# Fitting a nanobody to a Eubacteriales methyltransferase

The target surface covered by this nanobody is a patch of β-strands with a helix on one side and a loop on the other. It belongs to a methyltransferase from Eubacteriales, and the sequence may represent just one domain.

Target sequence: MDKVLVEIQVPAINEVYDAFIPVDVQLGQVTELVGRLVEKLSDGNFRFSNTTVLCNAETGNIYDINIVVEELKIKNGSRFILI

Starting nanobody (VHH): QVQLVESGGGLVQAGGSLRLSCAVSGRTSSVEAVGWFRQAPGKEREFVAGIVFEGSKTYVADSAKGRFTISRDNAKNSVYLQMDSLKPEDTALYYCAAITDALIFPTRNEKNYDYWGQGTQVTVSS

Predicted complex (target, then binder):
């Protein structure tokens, strides 16, 4: 399974994570995985919910949950914001 | 298990340079990132610089930006901290540490580092 290393910014807790994301899954699945792992790693200071989203850190655009990661044609170091 | 051994510390005058080395051994394939931390007398340990092995992405603390550079030599399983334009405020015990077997991690946060070296002293005289 191919994966890409991305940066996940989490402003609510003033933290930045590096994350290996599989390229063959939809962003909705990635958002849930990342959100739940950040919740655990932050000892609950970040809370995952059905309103949690990933945004492009440069543009602020919220991604369609049905887009597959590979379609983004991203490289290692691409930056996202988790809110 | 992963072991880390720091070297390269010493006494240097302000404005001078030092290069610290972190030799990584053991299960080196499990290492995702190496970070340098420092602790000055009477202060809490703080993040200095880190490198994520995949893609060689680096982080440098604001206090060291423009002065310190972190790099990796894959052939020697070593990570280096090049410290230039040293100031008396940089005087501290410097540790390297490793994050292992992780899919998501905050490279700047020491609580996520599994293995630590014993430290090397850097002293900068005015």
């Amino acid at each position: 399974m191919d994966k890409v290393l991305v940066e996940i910014q989490v402003p609510a807790i003033n933290e930045v994570y590096d994350a290996f994301i599989p390229v063959d899954v939809q962003l909705g699945q990635v958002t849930e995985l990342v959100g739940r792992l950040v919740e655990k790693l932050s000892d609950g200071n970040f809370r995952f919910s059905n309103t949690t989203v990933l945004c492009n850190a440069e543009t602020g655009n919220i991604y369609d949950i049905n887009i597959v990661v590979e379609e983004l044609k991203i490289k290692n170091g691409s930056r996202f914001i988790l809110i | 298990q992963v072991q880390l051994v720091e070297s390269g510390g010493g006494l240097v005058q302000a404005g001078g340079s030092l290069r610290l080395s972190c030799a990584v051994s053991g299960r080196t394939s499990s290492v995702e990132a190496v970070g340098w931390f420092r602790q000055a007398p009477g202060k809490e340990r703080e993040f200095v610089a880190g490198i994520v092995f995949e893609g060689s992405k680096t982080y440098v603390a604001d206090s060291a930006k423009g002065r310190f550079t972190i790099s990796r030599d894959n052939a020697k399983n070593s990570v280096y901290l090049q410290m230039d334009s040293l100031k008396p405020e940089d005087t501290a015990l410097y540790y390297c540490a490793a994050i292992t077997d992780a899919l998501i991690f905050p490279t700047r946060n020491e609580k996520n580092y599994d293995y630590w070296g014993q430290g090397t002293q850097v002293t900068v005289s005015s």

All structures and binding effects described here are computed, not measured. Residues are numbered sequentially along each chain, not by an antibody scheme.

At the start, the binder's CDR3 loop lies along a target strand, with Leu103 and Phe105 making backbone hydrogen bonds to target Phe20 and Asp18, respectively. CDR2 also meets Asp18, and CDR1 touches Phe20. Each candidate is made from the template, the best design so far, and compared with it.

## 1. Ile104→Met

Q: Is the Ile104→Met variant predicted to be a poorer binder than the template?

A: No, it is predicted to be about equivalent. Binder Ile104, in CDR3, sits between the target's strand residues Tyr17 and Ala19 and its helix residues Leu37 and Leu41. Methionine keeps these contacts and also reaches target Ile8 and Val38. The cost of ordering a more flexible side chain may offset that reach. The template keeps isoleucine.

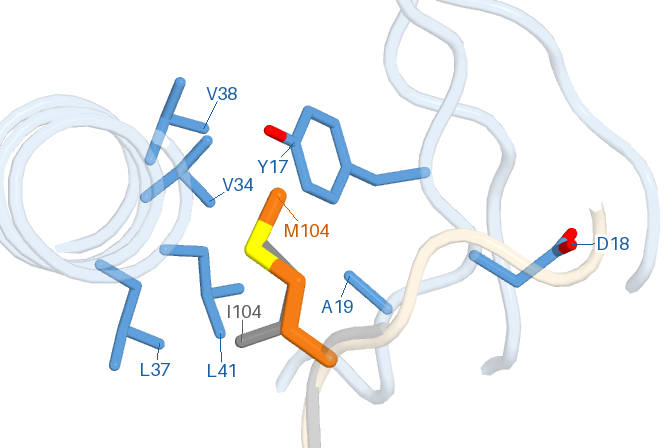
Ile104→Met, with the old side chain in gray, the new one in orange, and target residues including Tyr17, Ala19, Leu37 and Leu41 in blue. Throughout, dashed lines are the polar contacts of just the one model drawn; the text follows the consensus of the predictions, so the two can differ.

## 2. Val52→Ile

Q: If we introduce Val52→Ile, should we expect the binder to improve?

A: No, expect a steep decline. Binder Val52, in CDR2, only grazes target Leu5 and Asp18, whereas isoleucine presses against both. Meanwhile, binder Glu54 loses its contact with Leu5. The added carbon may crowd a tight space and displace the loop, so valine stays.

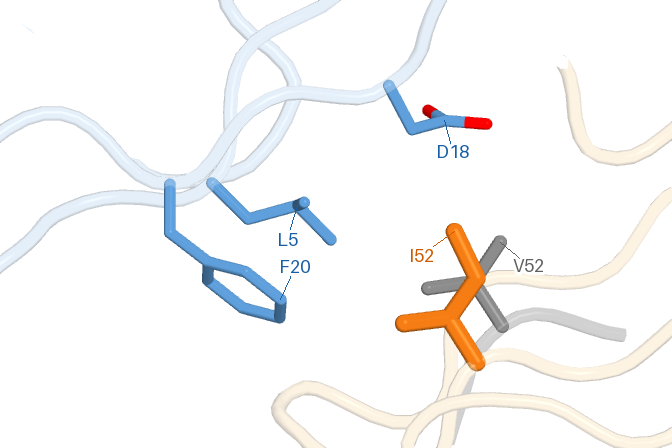
Val52→Ile beside target Leu5, Asp18 and Phe20.

## 3. Ile104→Pro

Q: Does Ile104→Pro reduce the binder's predicted affinity for the target?

A: Yes, predicted affinity falls sharply. Isoleucine bridges the target's strand and helix, but the proline variant cannot be placed reliably on the target. Proline has less reach and constrains the backbone, which plausibly disturbs the strand pairing on either side. The edit is dropped.

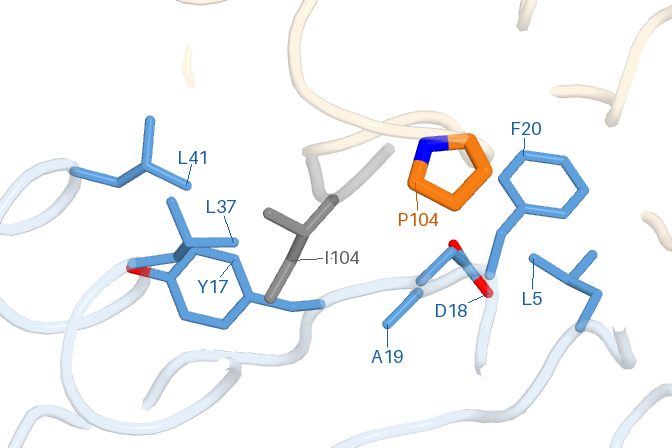
Ile104→Pro laid onto the template's pose, near target Tyr17, Ala19, Leu37 and Leu41.

## 4. Leu103→Val/Pro106→Thr/Lys111→Tyr

Q: Should Leu103→Val/Pro106→Thr/Lys111→Tyr be considered a predicted gain-of-binding variant?

A: No, it is predicted to lose binding. Within CDR3, Val103 retains the backbone bond to target Phe20. Thr106 still touches target Tyr17 but trades proline's contact with Glu15 for a hydrogen bond to the target's Val16 backbone. Tyr111 gives up the salt bridge to target Asp43. Packing by CDR2 also shifts. No single edit can be blamed, and none is kept.

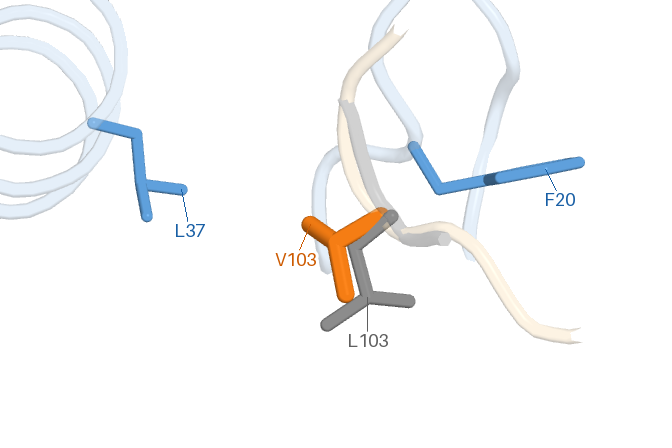
Leu103→Val with target Phe20 and Leu37.

## 5. Asn112→Phe

Q: Is predicted binding preserved in the Asn112→Phe variant?

A: Yes, it is essentially preserved in the model. Asn112, in the binder's CDR3, hardly reaches target Leu41, while phenylalanine rests against it. A ring suits that nonpolar helix residue, yet the contact brings no clear benefit, and the template is unchanged.

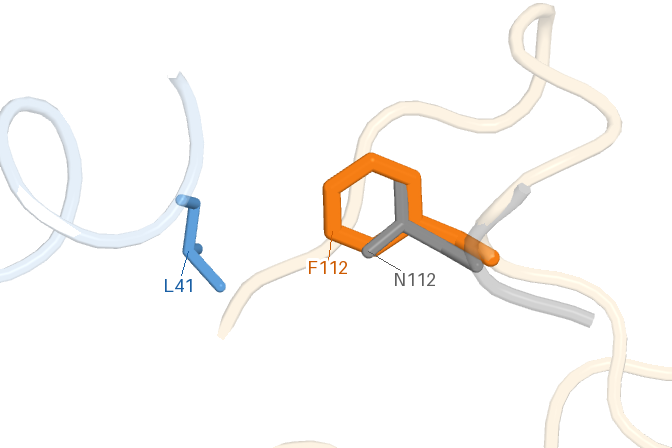
Asn112→Phe beside target Leu41.

## 6. Ile104→Gly

Q: Is the Ile104→Gly variant modelled as a poorer binder than the template?

A: Yes, it is modelled as a far poorer one, with no dependable binding position. Glycine removes the side chain that fills the space between target Tyr17, Ala19, Leu37 and Leu41. It probably leaves that hydrophobic pocket empty and loosens CDR3. Isoleucine remains.

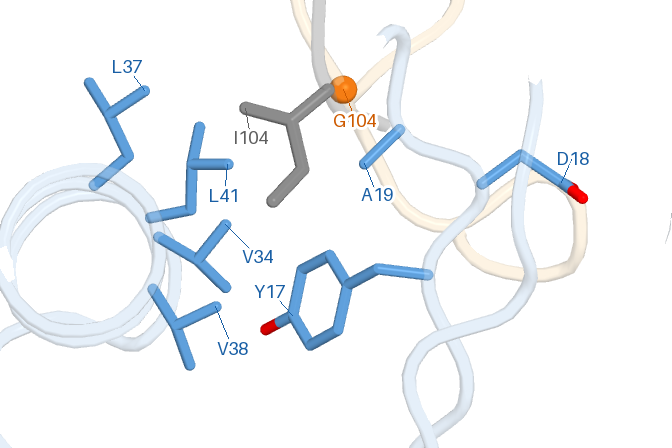
Ile104→Gly laid onto the template's pose, among target Tyr17, Ala19, Leu37 and Leu41.

## 7. Tyr59→Ile

Q: If we make Tyr59→Ile, should we expect improvement?

A: No, expect a large decline. Binder Tyr59, in CDR2, lies against target Asp18 and hydrogen-bonds to it. With isoleucine, no convincing complex emerges. A shorter side chain without a hydroxyl cannot offer that bond, which may explain the loss. Tyrosine stays.

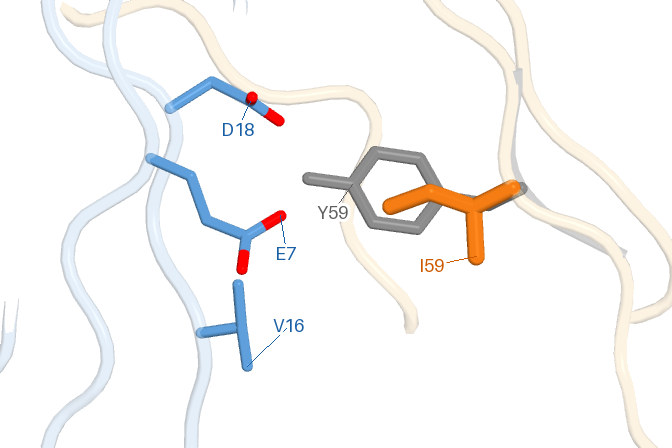
Tyr59→Ile laid onto the template's pose, with target Glu7, Val16 and Asp18.

## 8. Glu54→Ala/Ile104→Val/Phe105→Lys

Q: Does Glu54→Ala/Ile104→Val/Phe105→Lys reduce computed affinity?

A: Yes, computed affinity drops greatly, and the binder's placement becomes uncertain. In the template, Glu54 meets target Leu5, Phe20 and Asn76, Ile104 fills the pocket, and Phe105 lies over target Asp18. Shortening two side chains and swapping a ring for a charge probably strips away packing, though the effects cannot be separated. All three edits are discarded.

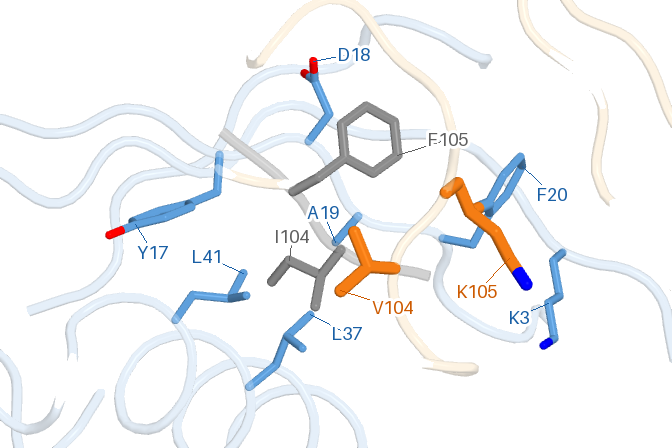
Ile104→Val/Phe105→Lys near target Tyr17, Asp18, Ala19 and Phe20.

## 9. Glu54→Leu/Gly55→Leu/Asn112→His

Q: Should Glu54→Leu/Gly55→Leu/Asn112→His count as a predicted gain-of-binding variant?

A: Yes, it is predicted to gain binding. In CDR2, Leu54 gives up glutamate's hydrogen bond to target Asn76 but still covers target Leu5 and Phe20, now with matching nonpolar chemistry. Leu55 reaches Asn76, where glycine has no lasting contact. In CDR3, His112 settles against target Leu41. Binder Tyr59 loses its packing against target Asp18.

Broader coverage may explain the gain, but the credit belongs to the edits as a group. All three enter the template.

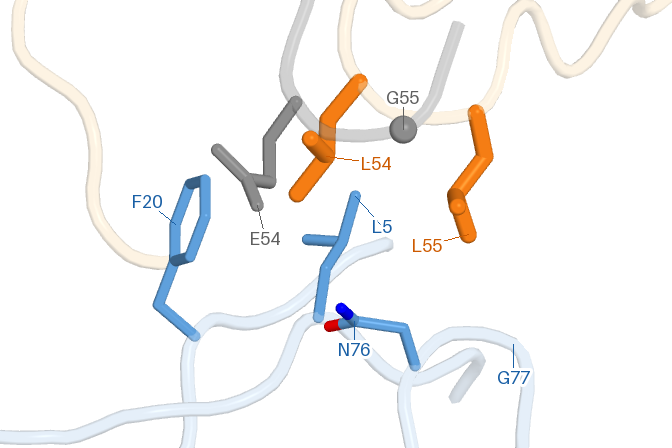
Glu54→Leu/Gly55→Leu with target Leu5, Phe20, Asn76 and Gly77.

## 10. Ile104→Met

Q: Is modelled binding preserved when this template receives Ile104→Met?

A: Yes, modelled binding is essentially preserved. Methionine again adds target Ile8 and Val38 to the pocket residues that isoleucine touches. The edits elsewhere do not appear to make the longer reach useful, so Ile104 stays.

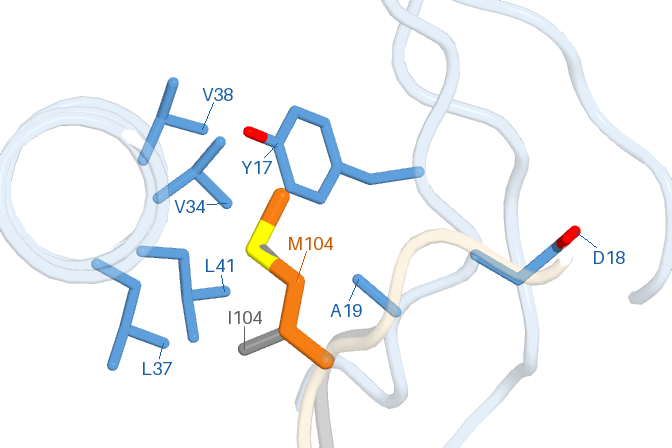
Ile104→Met among target Tyr17, Ala19, Leu37, Val38 and Leu41.

## 11. Asn109→Asp

Q: Is the Asn109→Asp variant expected to bind more poorly than the template?

A: Yes, poorer binding is expected. Neutral Asn109, in the binder's CDR3, just brushes target Glu15. Aspartate has nearly the same shape but puts a negative charge beside that acidic residue, making repulsion the likely cause. The template keeps asparagine.

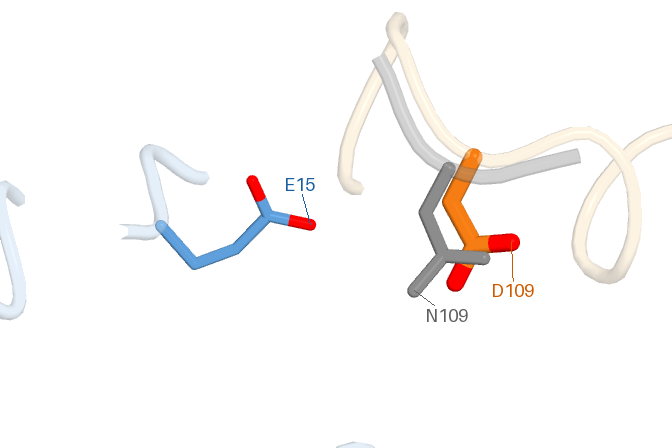
Asn109→Asp beside target Glu15.

## 12. Leu55→Tyr

Q: If we introduce Leu55→Tyr, should we expect a better binder?

A: No, expect no meaningful change. Binder Leu55 touches target Asn76. Tyrosine keeps that contact, extends to target Leu5 and Gly77, and hydrogen-bonds to Asp18, while binder Phe105 also gains contact with Leu5. These additions do not explain the level result, although taking water away from polar groups may carry a cost. Leucine stays.

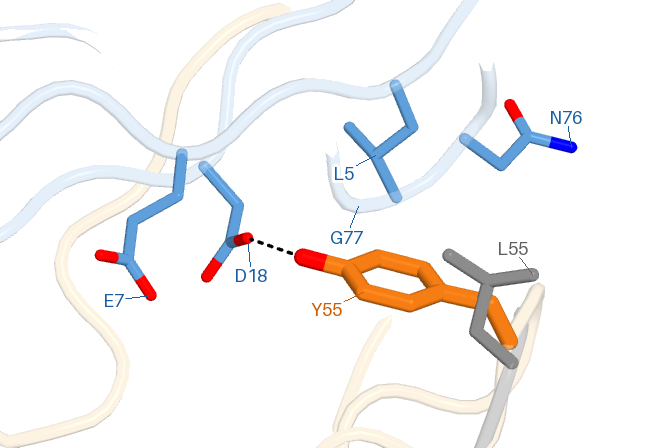
Leu55→Tyr with target Leu5, Asp18, Asn76 and Gly77.

## 13. Phe105→Asn

Q: Does Phe105→Asn lower the binder's predicted affinity?

A: Yes, predicted affinity decreases greatly, and no reliable bound arrangement is found. Binder Phe105 both rests on target Asp18 and pairs with its backbone. Asparagine could in principle make the same backbone bond, so the result suggests that the ring helps hold this stretch of CDR3 in place. The edit is not kept.

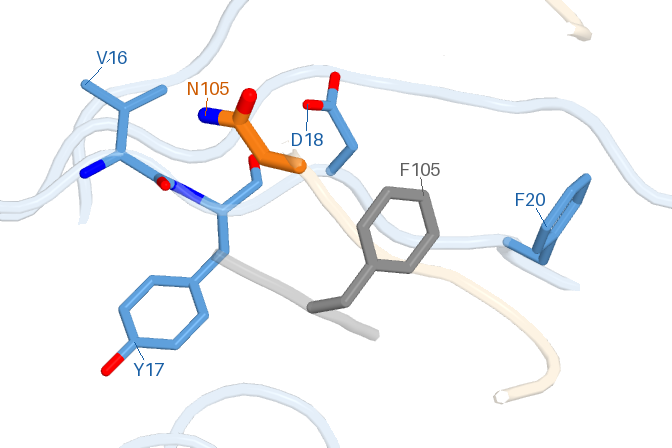
Phe105→Asn laid onto the template's pose, near target Val16, Tyr17, Asp18 and Phe20.

## 14. Phe105→Trp

Q: Should Phe105→Trp be considered a gain-of-binding variant in the model?

A: Yes, it gains predicted binding. Tryptophan retains phenylalanine's packing and backbone bond with target Asp18 and spreads onto target Leu5 and Phe20. Relative to the template, Asp18 also gains packing from binder Tyr59 and a hydrogen bond from binder Thr107. The larger ring seems to cover the nonpolar patch while helping its neighbours settle. Trp105 joins the template.

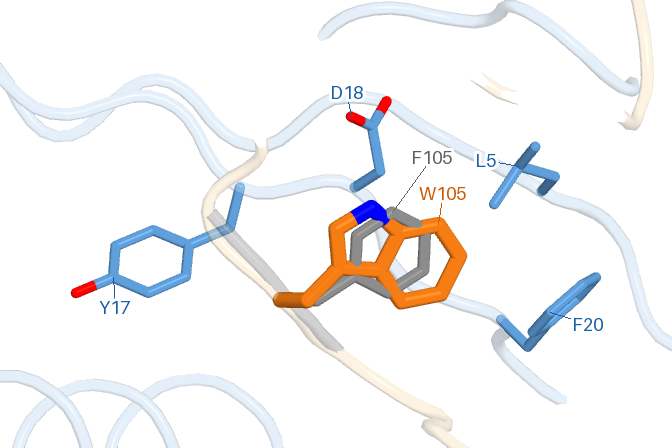
Phe105→Trp with target Leu5, Tyr17, Asp18 and Phe20.

## 15. Ile104→Met

Q: Is computed binding preserved with Ile104→Met next to Trp105?

A: Yes, computed binding is about the same. Methionine once more extends the pocket contacts to target Ile8 and Val38, while binder Leu103 stops packing against target Phe20. In each template tested, the pocket tolerates methionine without favoring it. Isoleucine is retained.

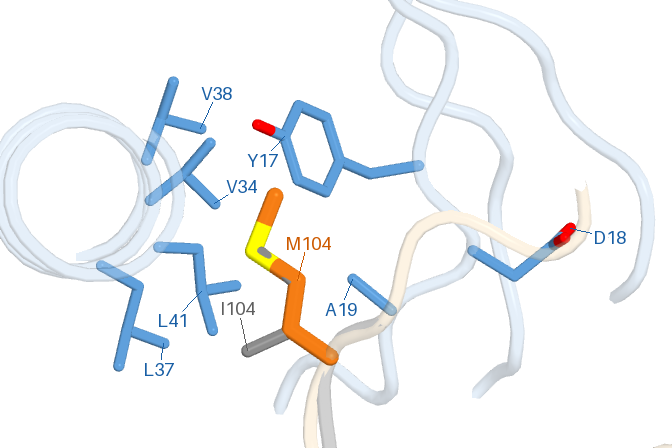
Ile104→Met with target Tyr17, Ala19, Leu37, Val38 and Leu41.

## 16. Trp105→Met

Q: Is the Trp105→Met variant predicted to be a poorer binder than the template?

A: Yes, it is predicted to be much poorer. Methionine keeps the backbone bond and touches target Asp18 and Phe20, but misses Leu5. Binder Tyr59, Leu103 and Pro106 also lose their packing against target Val16, Phe20 and Glu15, respectively. A slim, flexible chain apparently cannot support the surrounding interface as the broad ring does. Tryptophan stays.

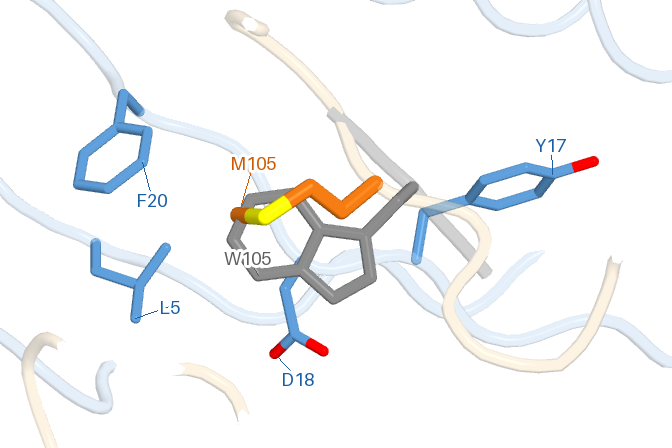
Trp105→Met beside target Leu5, Tyr17, Asp18 and Phe20.

## 17. Leu103→Ile/Thr107→Phe/Lys111→Tyr

Q: If we introduce Leu103→Ile/Thr107→Phe/Lys111→Tyr, should we expect improvement?

A: No, expect a severe decline. Binder Ile103 keeps the backbone bond to target Phe20 but loses leucine's packing there. Phe107 cannot replace threonine's hydrogen bond to target Asp18, and Tyr111 forfeits the salt bridge to target Asp43. Binder Trp105 gains a hydrogen bond to Asp18 but leaves target Leu5, and binder His112 leaves target Leu41. Any of the edits could contribute, and none is carried forward.

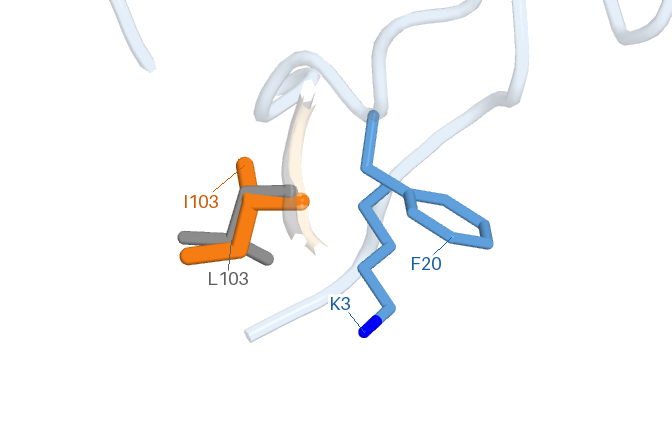
Leu103→Ile near target Lys3 and Phe20.

## 18. Glu32→Leu/Tyr59→Arg/Ile104→Thr

Q: Does Glu32→Leu/Tyr59→Arg/Ile104→Thr reduce modelled affinity?

A: Yes, modelled affinity falls steeply, leaving no trustworthy placement. In this template, Glu32 only skims target Phe20, but Tyr59 engages target Val16 and Asp18, and Ile104 fills the pocket. Losing the tyrosine and putting a small polar residue in the pocket are both plausible causes, given the earlier single edits, though neither is isolated here. The template stands.

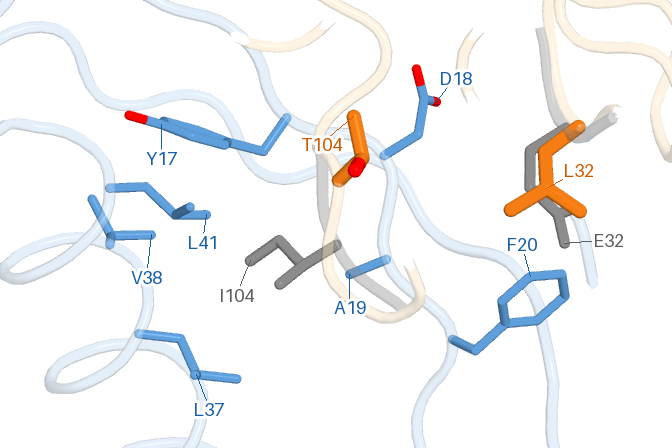
Glu32→Leu/Ile104→Thr laid onto the template's pose, with target Tyr17, Ala19, Phe20, Leu37 and Leu41.

## 19. Glu32→Arg

Q: Should Glu32→Arg be considered a predicted gain-of-binding variant?

A: Yes, it is predicted to gain binding. Where glutamate in CDR1 makes only glancing contact with target Phe20, arginine lies against it. Arginine's long chain and flat, positive tip generally suit an aromatic ring better than a carboxylate does, which may account for the gain. Arg32 enters the template.

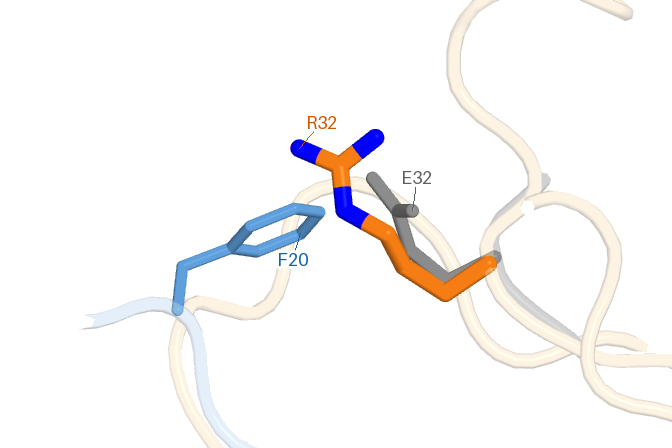
Glu32→Arg beside target Phe20.

## What this target wants from a binder

The best design overall carries Glu32→Arg/Glu54→Leu/Gly55→Leu/Phe105→Trp/Asn112→His. It is predicted to bind far better than the starting nanobody, and its interface is modelled with confidence.

Final sequence: QVQLVESGGGLVQAGGSLRLSCAVSGRTSSVRAVGWFRQAPGKEREFVAGIVFLLSKTYVADSAKGRFTISRDNAKNSVYLQMDSLKPEDTALYYCAAITDALIWPTRNEKHYDYWGQGTQVTVSS

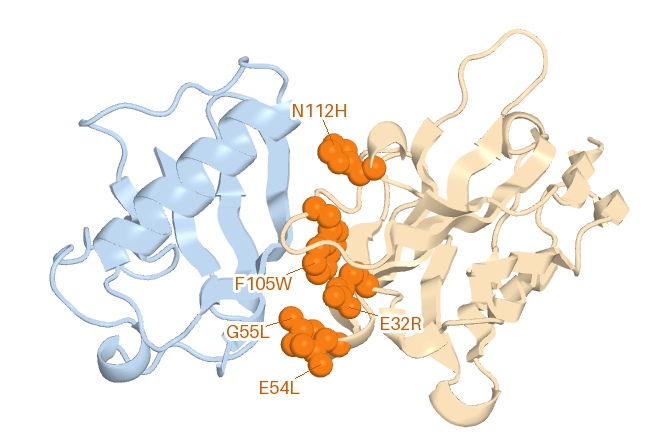
The whole final complex, with the target in pale blue, the binder in pale orange, and side chains that differ from the start as orange spheres.

The predictions favor a CDR3 that pairs with the target's strand through the backbones of binder positions 103 and 105. Between them, position 104 needs a sizeable aliphatic side chain, isoleucine or methionine, for the pocket between strand and helix. Position 105 does best with a broad aromatic ring, with tryptophan spanning target Leu5, Asp18 and Phe20.

Around this core, they favor binder Arg32 against target Phe20. They also favor, as a set, binder Leu54 and Leu55 over target Leu5, Phe20 and Asn76, with His112 against target Leu41. The target's acidic residues have polar or positive partners in the final design: binder Tyr59 and Thr107 hydrogen-bond to Asp18, Lys57 forms salt bridges with Glu7 and Asp18, and Arg108 pairs with Glu15.

In the binder, the predictions argue against glycine or proline at 104, giving up the ring at 59 or 105, enlarging Val52 to isoleucine, and placing a negative charge at 109. Extra contacts alone, such as those of Met104, Phe112 or Tyr55, are not enough to improve predicted binding.